The binder, a nanobody, covers a patch of strands and loops on a DUF192 domain-containing protein from a Bacillota bacterium, where the target's first residues lie beside a strand near its C-terminus.

Target: MQILNATKGTCLGTEIRIADTFLLRLKGLLGAAELCRGEGLLLIPCSMVHGFGMRIAVEVLYLDQSNRVMKIHELVPGRCGPYVAGARWVLELPIGTVSHSCTELGDLLLSTRT

Starting binder: QVQLQESGGGLVQAGGSLRLSCAASGSTISGYFVGWYRQAPGKQREFVAISKGGETYYAGSVKGRFTISRDNAKNTVYLQMNSLEPEDTAVYYCNVQVGIDAYWGQGTQVTVSA

A model of the two together, with the target as the first chain:
């Protein structure tokens, strides 16, 4: 799955995996040693994430029902991310992706398969 | 290494039409996100229209009036702008997403007079 920041005309990732089952969402990035540029995880439905069992920090985007960025958070191993009321899904990305894509609150994201 | 050249901008009366063109070189645009963005004086750049794989997306302010299209044989993207209004006055930019990289043209001025 590819995810585009439509507002900025930039790419967030080209190899985004989907966690759309309870077990996939619970697993998240558990035990992952790295998350490469262009990779990421989209959790659907989701409004909170945790870093327990993670080995790496990630950037987290919370998205509303209109696919707009509600919150940007850095999730470190062993911590919980905030609960964001109204978030419909969450996108986990490599550190540096937000700055490289110029992503800001309110930006519209688009997704497409390949 | 993708280069984009916009053309077709100019001065037009309200209610008029213009067709913008964006010629791409250095890579085919087939299979990639292509789009048009605009920036009015004192405003942030905003998306206008995006196309990939036969799917099109429009900003609400231009839906029904503007049409994005492409000619892959000519490696060119078009924006047909109808029923132009003074608030459509802006510099219009072509955008192409190749992998995780975004490419931009230099922009073409569109001015809509009352």
């Amino acid at each position: 799955m590819q995810i585009l920041n439509a507002t900025k005309g930039t790419c967030l990732g080209t190899e985004i995996r989907i966690a759309d089952t309870f077990l996939l969402r619970l697993k998240g990035l558990l035990g992952a040693a790295e998350l490469c540029r262009g990779e990421g995880l989209l959790l659907i439905p989701c409004s909170m994430v945790h870093g327990f069992g993670m080995r790496i920090a990630v950037e987290v985007l919370y998205l509303d029902q209109s696919n707009r960025v509600m919150k940007i958070h850095e999730l470190v191993p062993g911590r919980c991310g905030p609960y964001v009321a109204g978030a419909r899904w969450v996108l986990e990305l490599p550190i540096g992706t937000v700055s490289h894509s110029c992503t800001e609150l309110g930006d519209l994201l688009l997704s497409t398969r390949t | 290494q993708v280069q984009l050249q916009e053309s077709g901008g100019g001065l037009v009366q309200a209610g008029g039409s213009l067709r913008l063109s964006c010629a791409a070189s250095g890579s085919t645009i087939s299979g990639y996100f292509v789009g048009w963005y605009r920036q009015a004086p004192g405003k942030q750049r905003e998306f206008v229209a995006i196309s990939k794989g036969g799917e099109t997306y429009y900003a609400g302010s231009v839906k029904g009036r503007f049409t994005i299209s492409r000619d892959n044989a000519k490696n060119t993207v078009y924006l047909q702008m109808n029923s132009l209004e003074p608030e459509d006055t802006a510099v219009y930019y072509c955008n192409v997403q190749v992998g995780i990289d975004a490419y931009w043209g230099q922009g073409t001025q569109v001015t809509v007079s009352a």

Residues are numbered sequentially along each chain, not by an antibody scheme. Every structure and effect here comes from comparing computed predictions, not from measurement.

## Trial 1: Q97I

Problem: How does the Q97I variant stack up against the starting binder?

Solution: Its predicted binding is ahead. In CDR3, Gln97 packs against the target's Leu4 and Thr10 and hydrogen-bonds to the Gly9 backbone. Ile97 gives up that bond but touches all three residues, suggesting that nonpolar packing suits this spot. It becomes the running best.

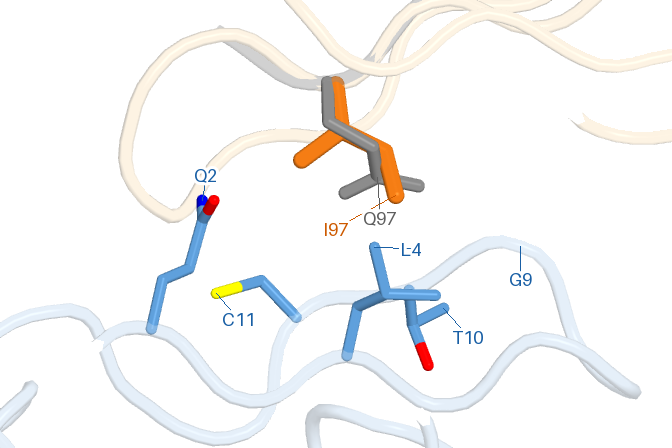
Q97I beside the target's Leu4, Gly9 and Thr10, with the old side chain gray, the new one orange and target residues blue. Throughout, dashed lines are the polar contacts of just the one model drawn; the text counts only contacts that most of the models share.

## Trial 2: G99I

Problem: Does G99I strengthen or weaken the complex?

Solution: It weakens the modelled complex and is dropped. Both residues at this CDR3 position make a backbone hydrogen bond to the target's Gln2, so the contacts offer no explanation. The loop may need glycine's flexibility.

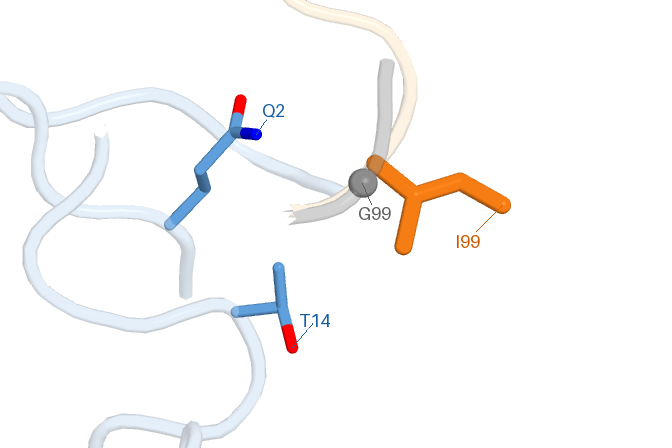
G99I with the target's Gln2 and Thr14.

## Trial 3: F33I and A102I

Problem: Do F33I and A102I make the association less stable?

Solution: Yes, predicted stability falls sharply, and both are discarded. Beforehand, Phe33 in CDR1 rests on the target's Gln2, Leu4 and Thr112, while Ala102 in CDR3 grazes Gly9 and Thr10. Afterwards the binder cannot be placed reliably, and this trial cannot apportion the blame.

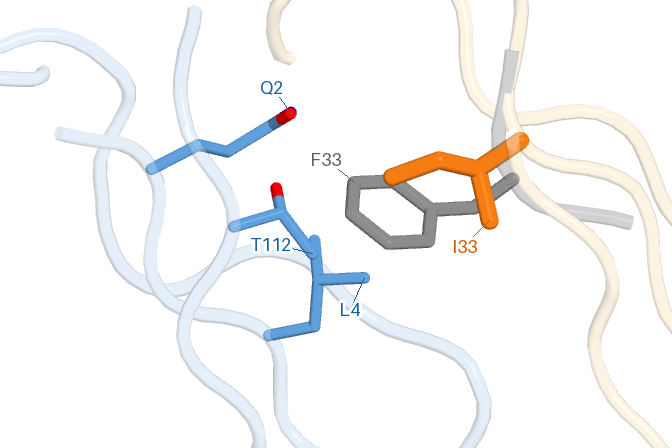
F33I with the target's Gln2, Leu4 and Thr112.

## Trial 4: A102P

Problem: Does A102P leave affinity intact?

Solution: Yes, predicted affinity is about the same. Pro102 packs against the target's Thr10, which alanine only brushes, but the binder's framework Tyr37 loses touch with the target's Lys8. The two may cancel, and the running best stays.

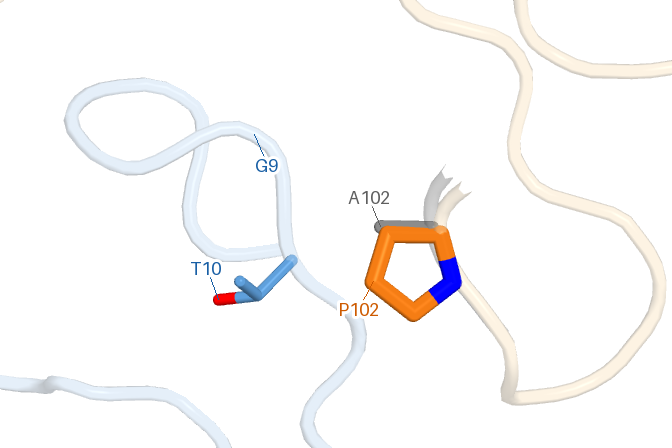
A102P with the target's Gly9 and Thr10.

## Trial 5: Y57T

Problem: Does Y57T impair binding?

Solution: No, modelled binding holds about level. Tyr57 in CDR2 lies against the target's Leu110, whereas the shorter threonine finds no lasting partner. The binder's Gly99 also loses its bond to Gln2. Neither contact seems essential here, but the change is not kept.

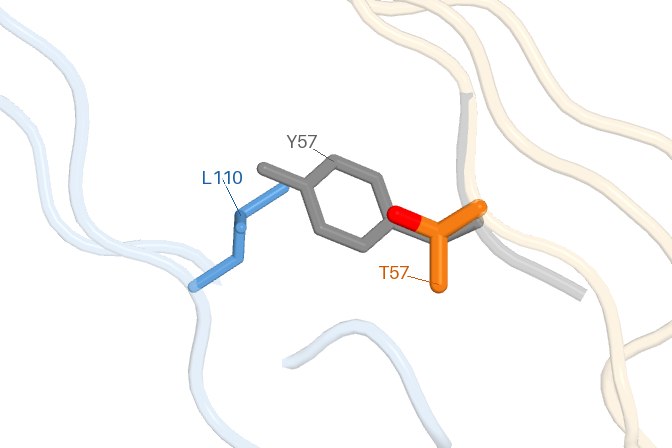
Y57T with the target's Leu110.

## Trial 6: N95Q and I97V

Problem: Plainly, do N95Q and I97V help or harm binding?

Solution: They harm predicted binding and are dropped. In CDR3, Gln95 preserves asparagine's hydrogen bond to the target's Gly9 backbone, but the smaller Val97 keeps only Leu4, losing Gly9 and Thr10. A salt bridge from the binder's Asp101 to the target's Arg37 also goes. Either change could be responsible.

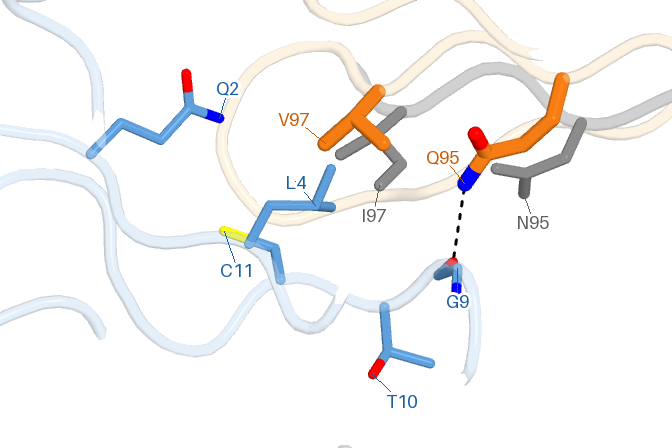
I97V and N95Q with the target's Leu4, Gly9 and Thr10.

## Trial 7: I50A and I100W

Problem: How does the variant with I50A and I100W compare with the running best?

Solution: It comes out ahead in predicted binding, and both changes carry forward. In CDR3, Ile100 touches the target's Cys11 and Arg37, while tryptophan's broad ring also reaches Leu12, Gly13, Thr14, Gly38 and His100. In CDR2, Ala50 gives up a glancing contact with Leu110, which the binder's Phe33 now meets. The Asp101 salt bridge is lost. Wider coverage or extra room for Phe33 could explain the gain.

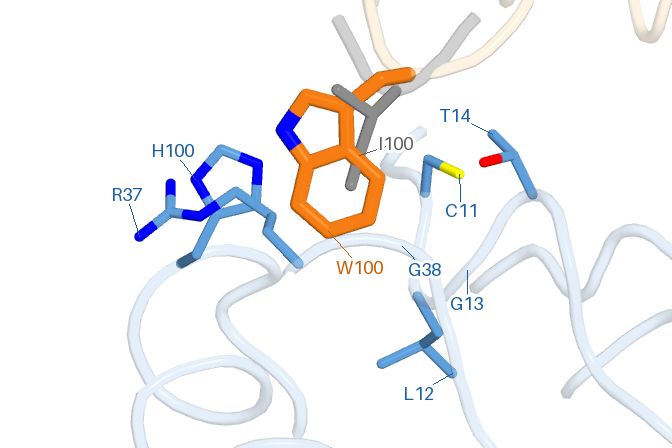
I100W with the target's Cys11 through Thr14, Arg37, Gly38 and His100.

## Trial 8: I97N and W100E

Problem: Do I97N and W100E strengthen or weaken the complex?

Solution: They weaken the predicted complex, so neither stays. Asn97 adds hydrogen bonds to the target's backbone at Gly9 and Cys11. Glu100 bonds to Thr14 and the Gly38 backbone and touches Arg37, but covers far less than tryptophan. Together, the new bonds may not repay the cost of taking polar groups out of water.

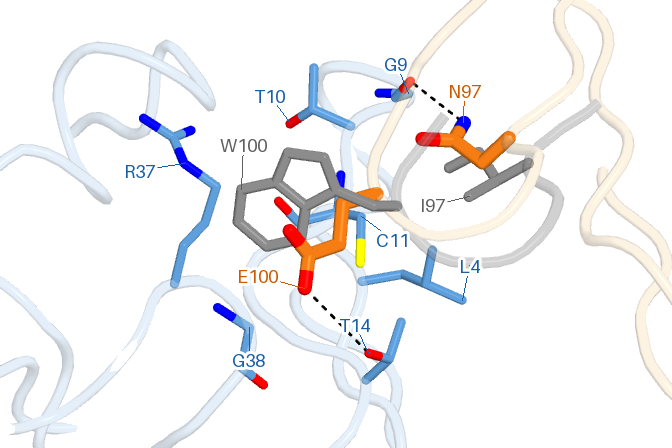
W100E and I97N with the target's Gly9, Cys11, Thr14, Arg37 and Gly38.

## Trial 9: Y57F and I97P

Problem: Do Y57F and I97P make the association less stable?

Solution: Yes, computed stability drops, and the running best stands. Phe57 retains the target's Leu110, and Pro97 adds Cys11 to isoleucine's partners. However, the binder's Tyr37, Phe47 and Trp100 lose Lys8, Thr7 and Thr14, respectively. Proline may distort the loop, though it is not tested alone.

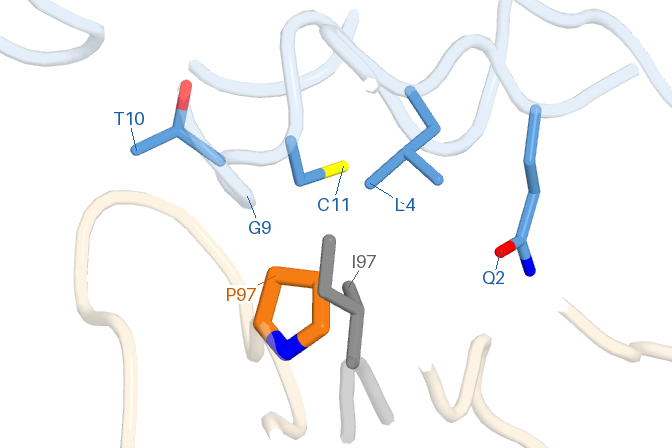
I97P with the target's Leu4, Gly9, Thr10 and Cys11.

## Trial 10: F33L

Problem: Does F33L leave affinity intact?

Solution: No, predicted affinity drops, so Phe33 stays. Its ring now spans the target's Leu4, Ala6 and Leu110, while leucine misses Ala6. A smaller side chain seems to underfill this hydrophobic patch.

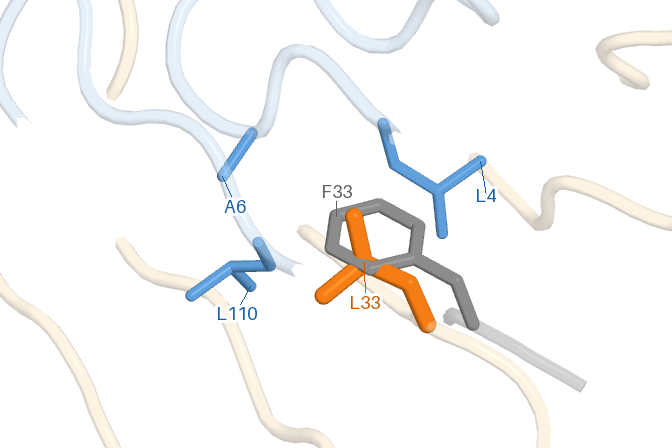
F33L with the target's Leu4, Ala6 and Leu110.

## Trial 11: K52L

Problem: Does K52L impair binding?

Solution: No, it improves modelled binding and joins the running best. Lys52 in CDR2 leans on the target's Thr112, whereas Leu52 turns to Leu110. Replacing a charged side chain with a nonpolar one plausibly extends the hydrophobic cluster around the binder's Phe33.

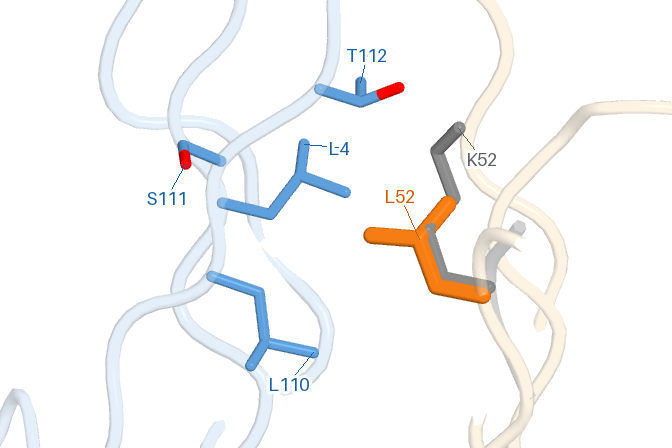
K52L with the target's Leu4, Leu110 and Thr112.

## Trial 12: G54E and A102S

Problem: Do G54E and A102S help or harm binding?

Solution: Neither, really, according to the prediction, and they are not kept. Position 54 in CDR2 makes no lasting contact as glycine or glutamate. Ser102 turns a faint touch on the target's Gly9 into a hydrogen bond to its backbone, without evident benefit.

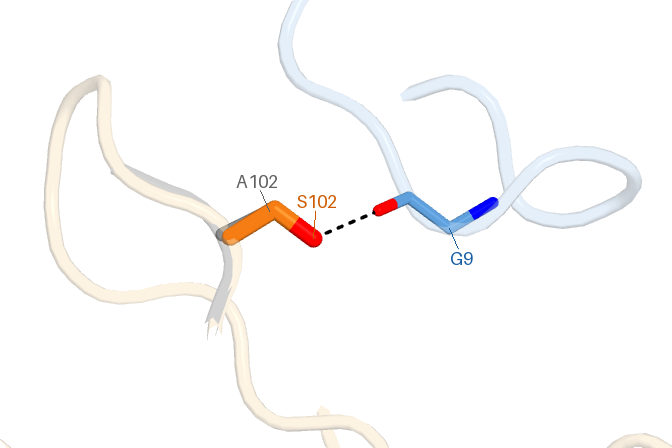
A102S with the target's Gly9.

## Trial 13: F33I

Problem: How does F33I alone stack up against the running best?

Solution: It falls far behind in predicted binding and is discarded. Ile33 keeps the target's Leu4 but exchanges Ala6 and Leu110 for Gln2 and Thr112. Elsewhere the binder's Trp100 gains hydrogen bonds to the target's His100, while Phe47, Asn95 and Gly99 lose contacts. The ring may help seat the whole binder, and its loss could explain trial 3.

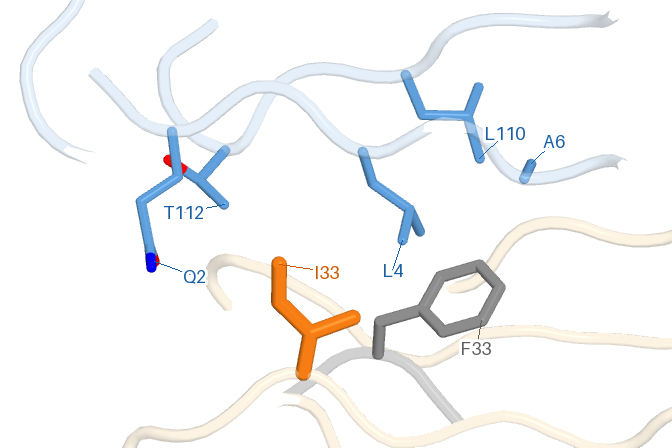
F33I with the target's Gln2, Leu4, Ala6, Leu110 and Thr112.

## Trial 14: F33W and N95R

Problem: Do F33W and N95R strengthen or weaken the complex?

Solution: They greatly weaken the predicted complex and are dropped. The binder no longer has a reliable placement, so nothing can be seen to replace Phe33 on the target's hydrophobic patch or Asn95 on Gly9. Either larger side chain might crowd the interface.

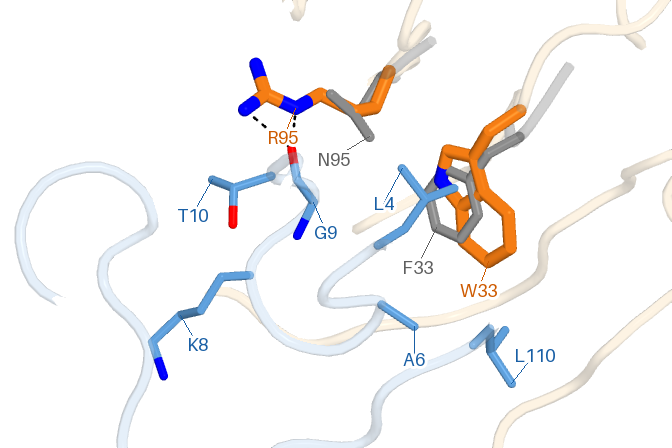
F33W and N95R with the target's Leu4, Ala6, Gly9 and Leu110.

## Trial 15: N95Q and A102P

Problem: Do N95Q and A102P make the association less stable?

Solution: Yes, the modelled association is less stable, so both are set aside. Both positions keep their contacts with the target's Gly9, but the binder's framework Tyr37 and Trp104 lose Lys8 and Gly9, respectively. Since A102P alone is neutral on an earlier design, the longer glutamine is the likelier cause.

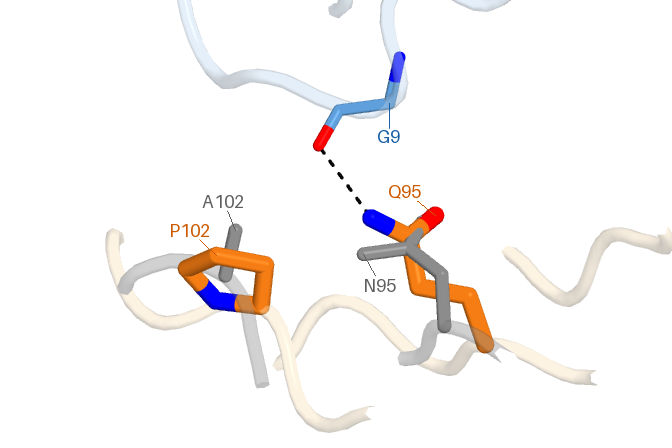
N95Q and A102P with the target's Gly9.

## Trial 16: W100I

Problem: Does W100I leave affinity intact?

Solution: Yes, predicted affinity is roughly unchanged, although isoleucine retains only the target's Cys11, Gly13 and Thr14. Tryptophan's wider reach apparently adds little here, hinting that I50A contributes to the gain in trial 7. Trp100 stays.

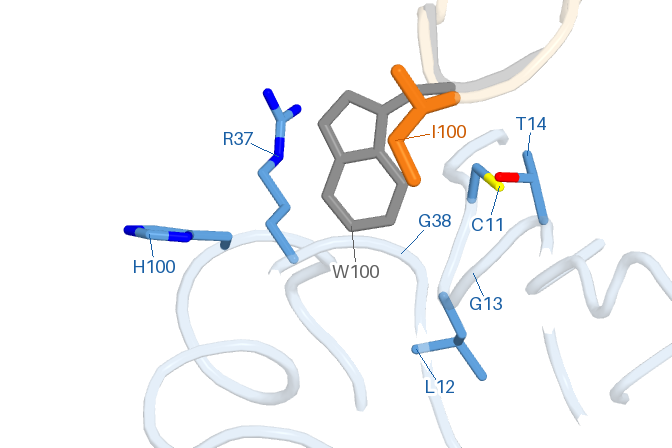
W100I with the target's Cys11 through Thr14, Arg37, Gly38 and His100.

## Trial 17: A102S

Problem: Does A102S alone impair binding?

Solution: No, predicted binding is about level, and Ala102 remains. Serine again hydrogen-bonds to the backbone of the target's Gly9, which alanine merely skims. The bond may simply replace one with water.

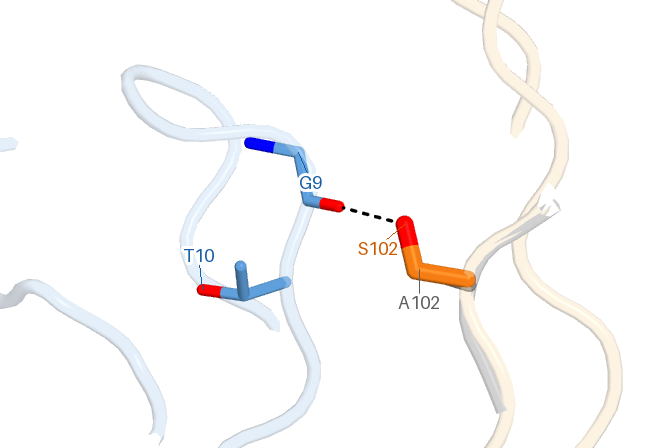
A102S with the target's Gly9 and Thr10.

## What the target wants

The best design carries I50A, K52L, Q97I and I100W. Its interface is modelled with confidence, and its predicted binding is far better than the starting binder's.

Final binder: QVQLQESGGGLVQAGGSLRLSCAASGSTISGYFVGWYRQAPGKQREFVAASLGGETYYAGSVKGRFTISRDNAKNTVYLQMNSLEPEDTAVYYCNVIVGWDAYWGQGTQVTVSA

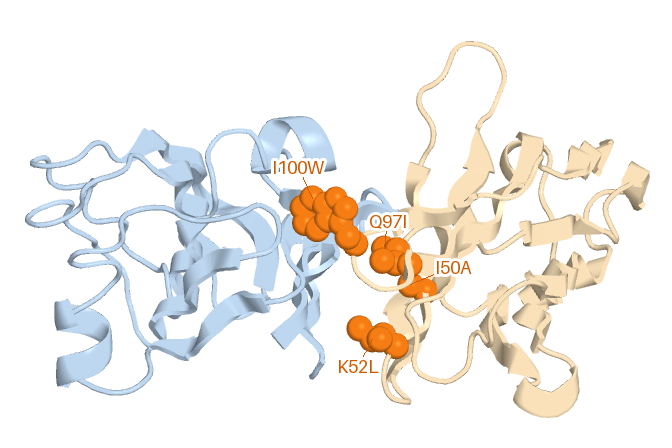
The whole final complex, with the target pale blue, the binder pale orange and the changed side chains as orange spheres.

The predictions favor nonpolar cover for the target's Leu4, Ala6 and Leu110: phenylalanine at binder position 33, leucine at 52 and isoleucine at 97. The binder's Tyr37 and Asn95 hydrogen-bond to the backbone of the target's Ala6–Gly9 stretch, flanked by Phe47 and Trp104. Every variant that lengthens Asn95 fares worse, though each carries a second change. Binder position 100 accepts tryptophan or isoleucine, and its gain arrives together with a small residue at 50. Positions 54, 57 and 102 tolerate some variation.

The predictions argue against replacing Phe33, putting isoleucine in place of Gly99, or trading the nonpolar packing at both 97 and 100 for hydrogen bonds.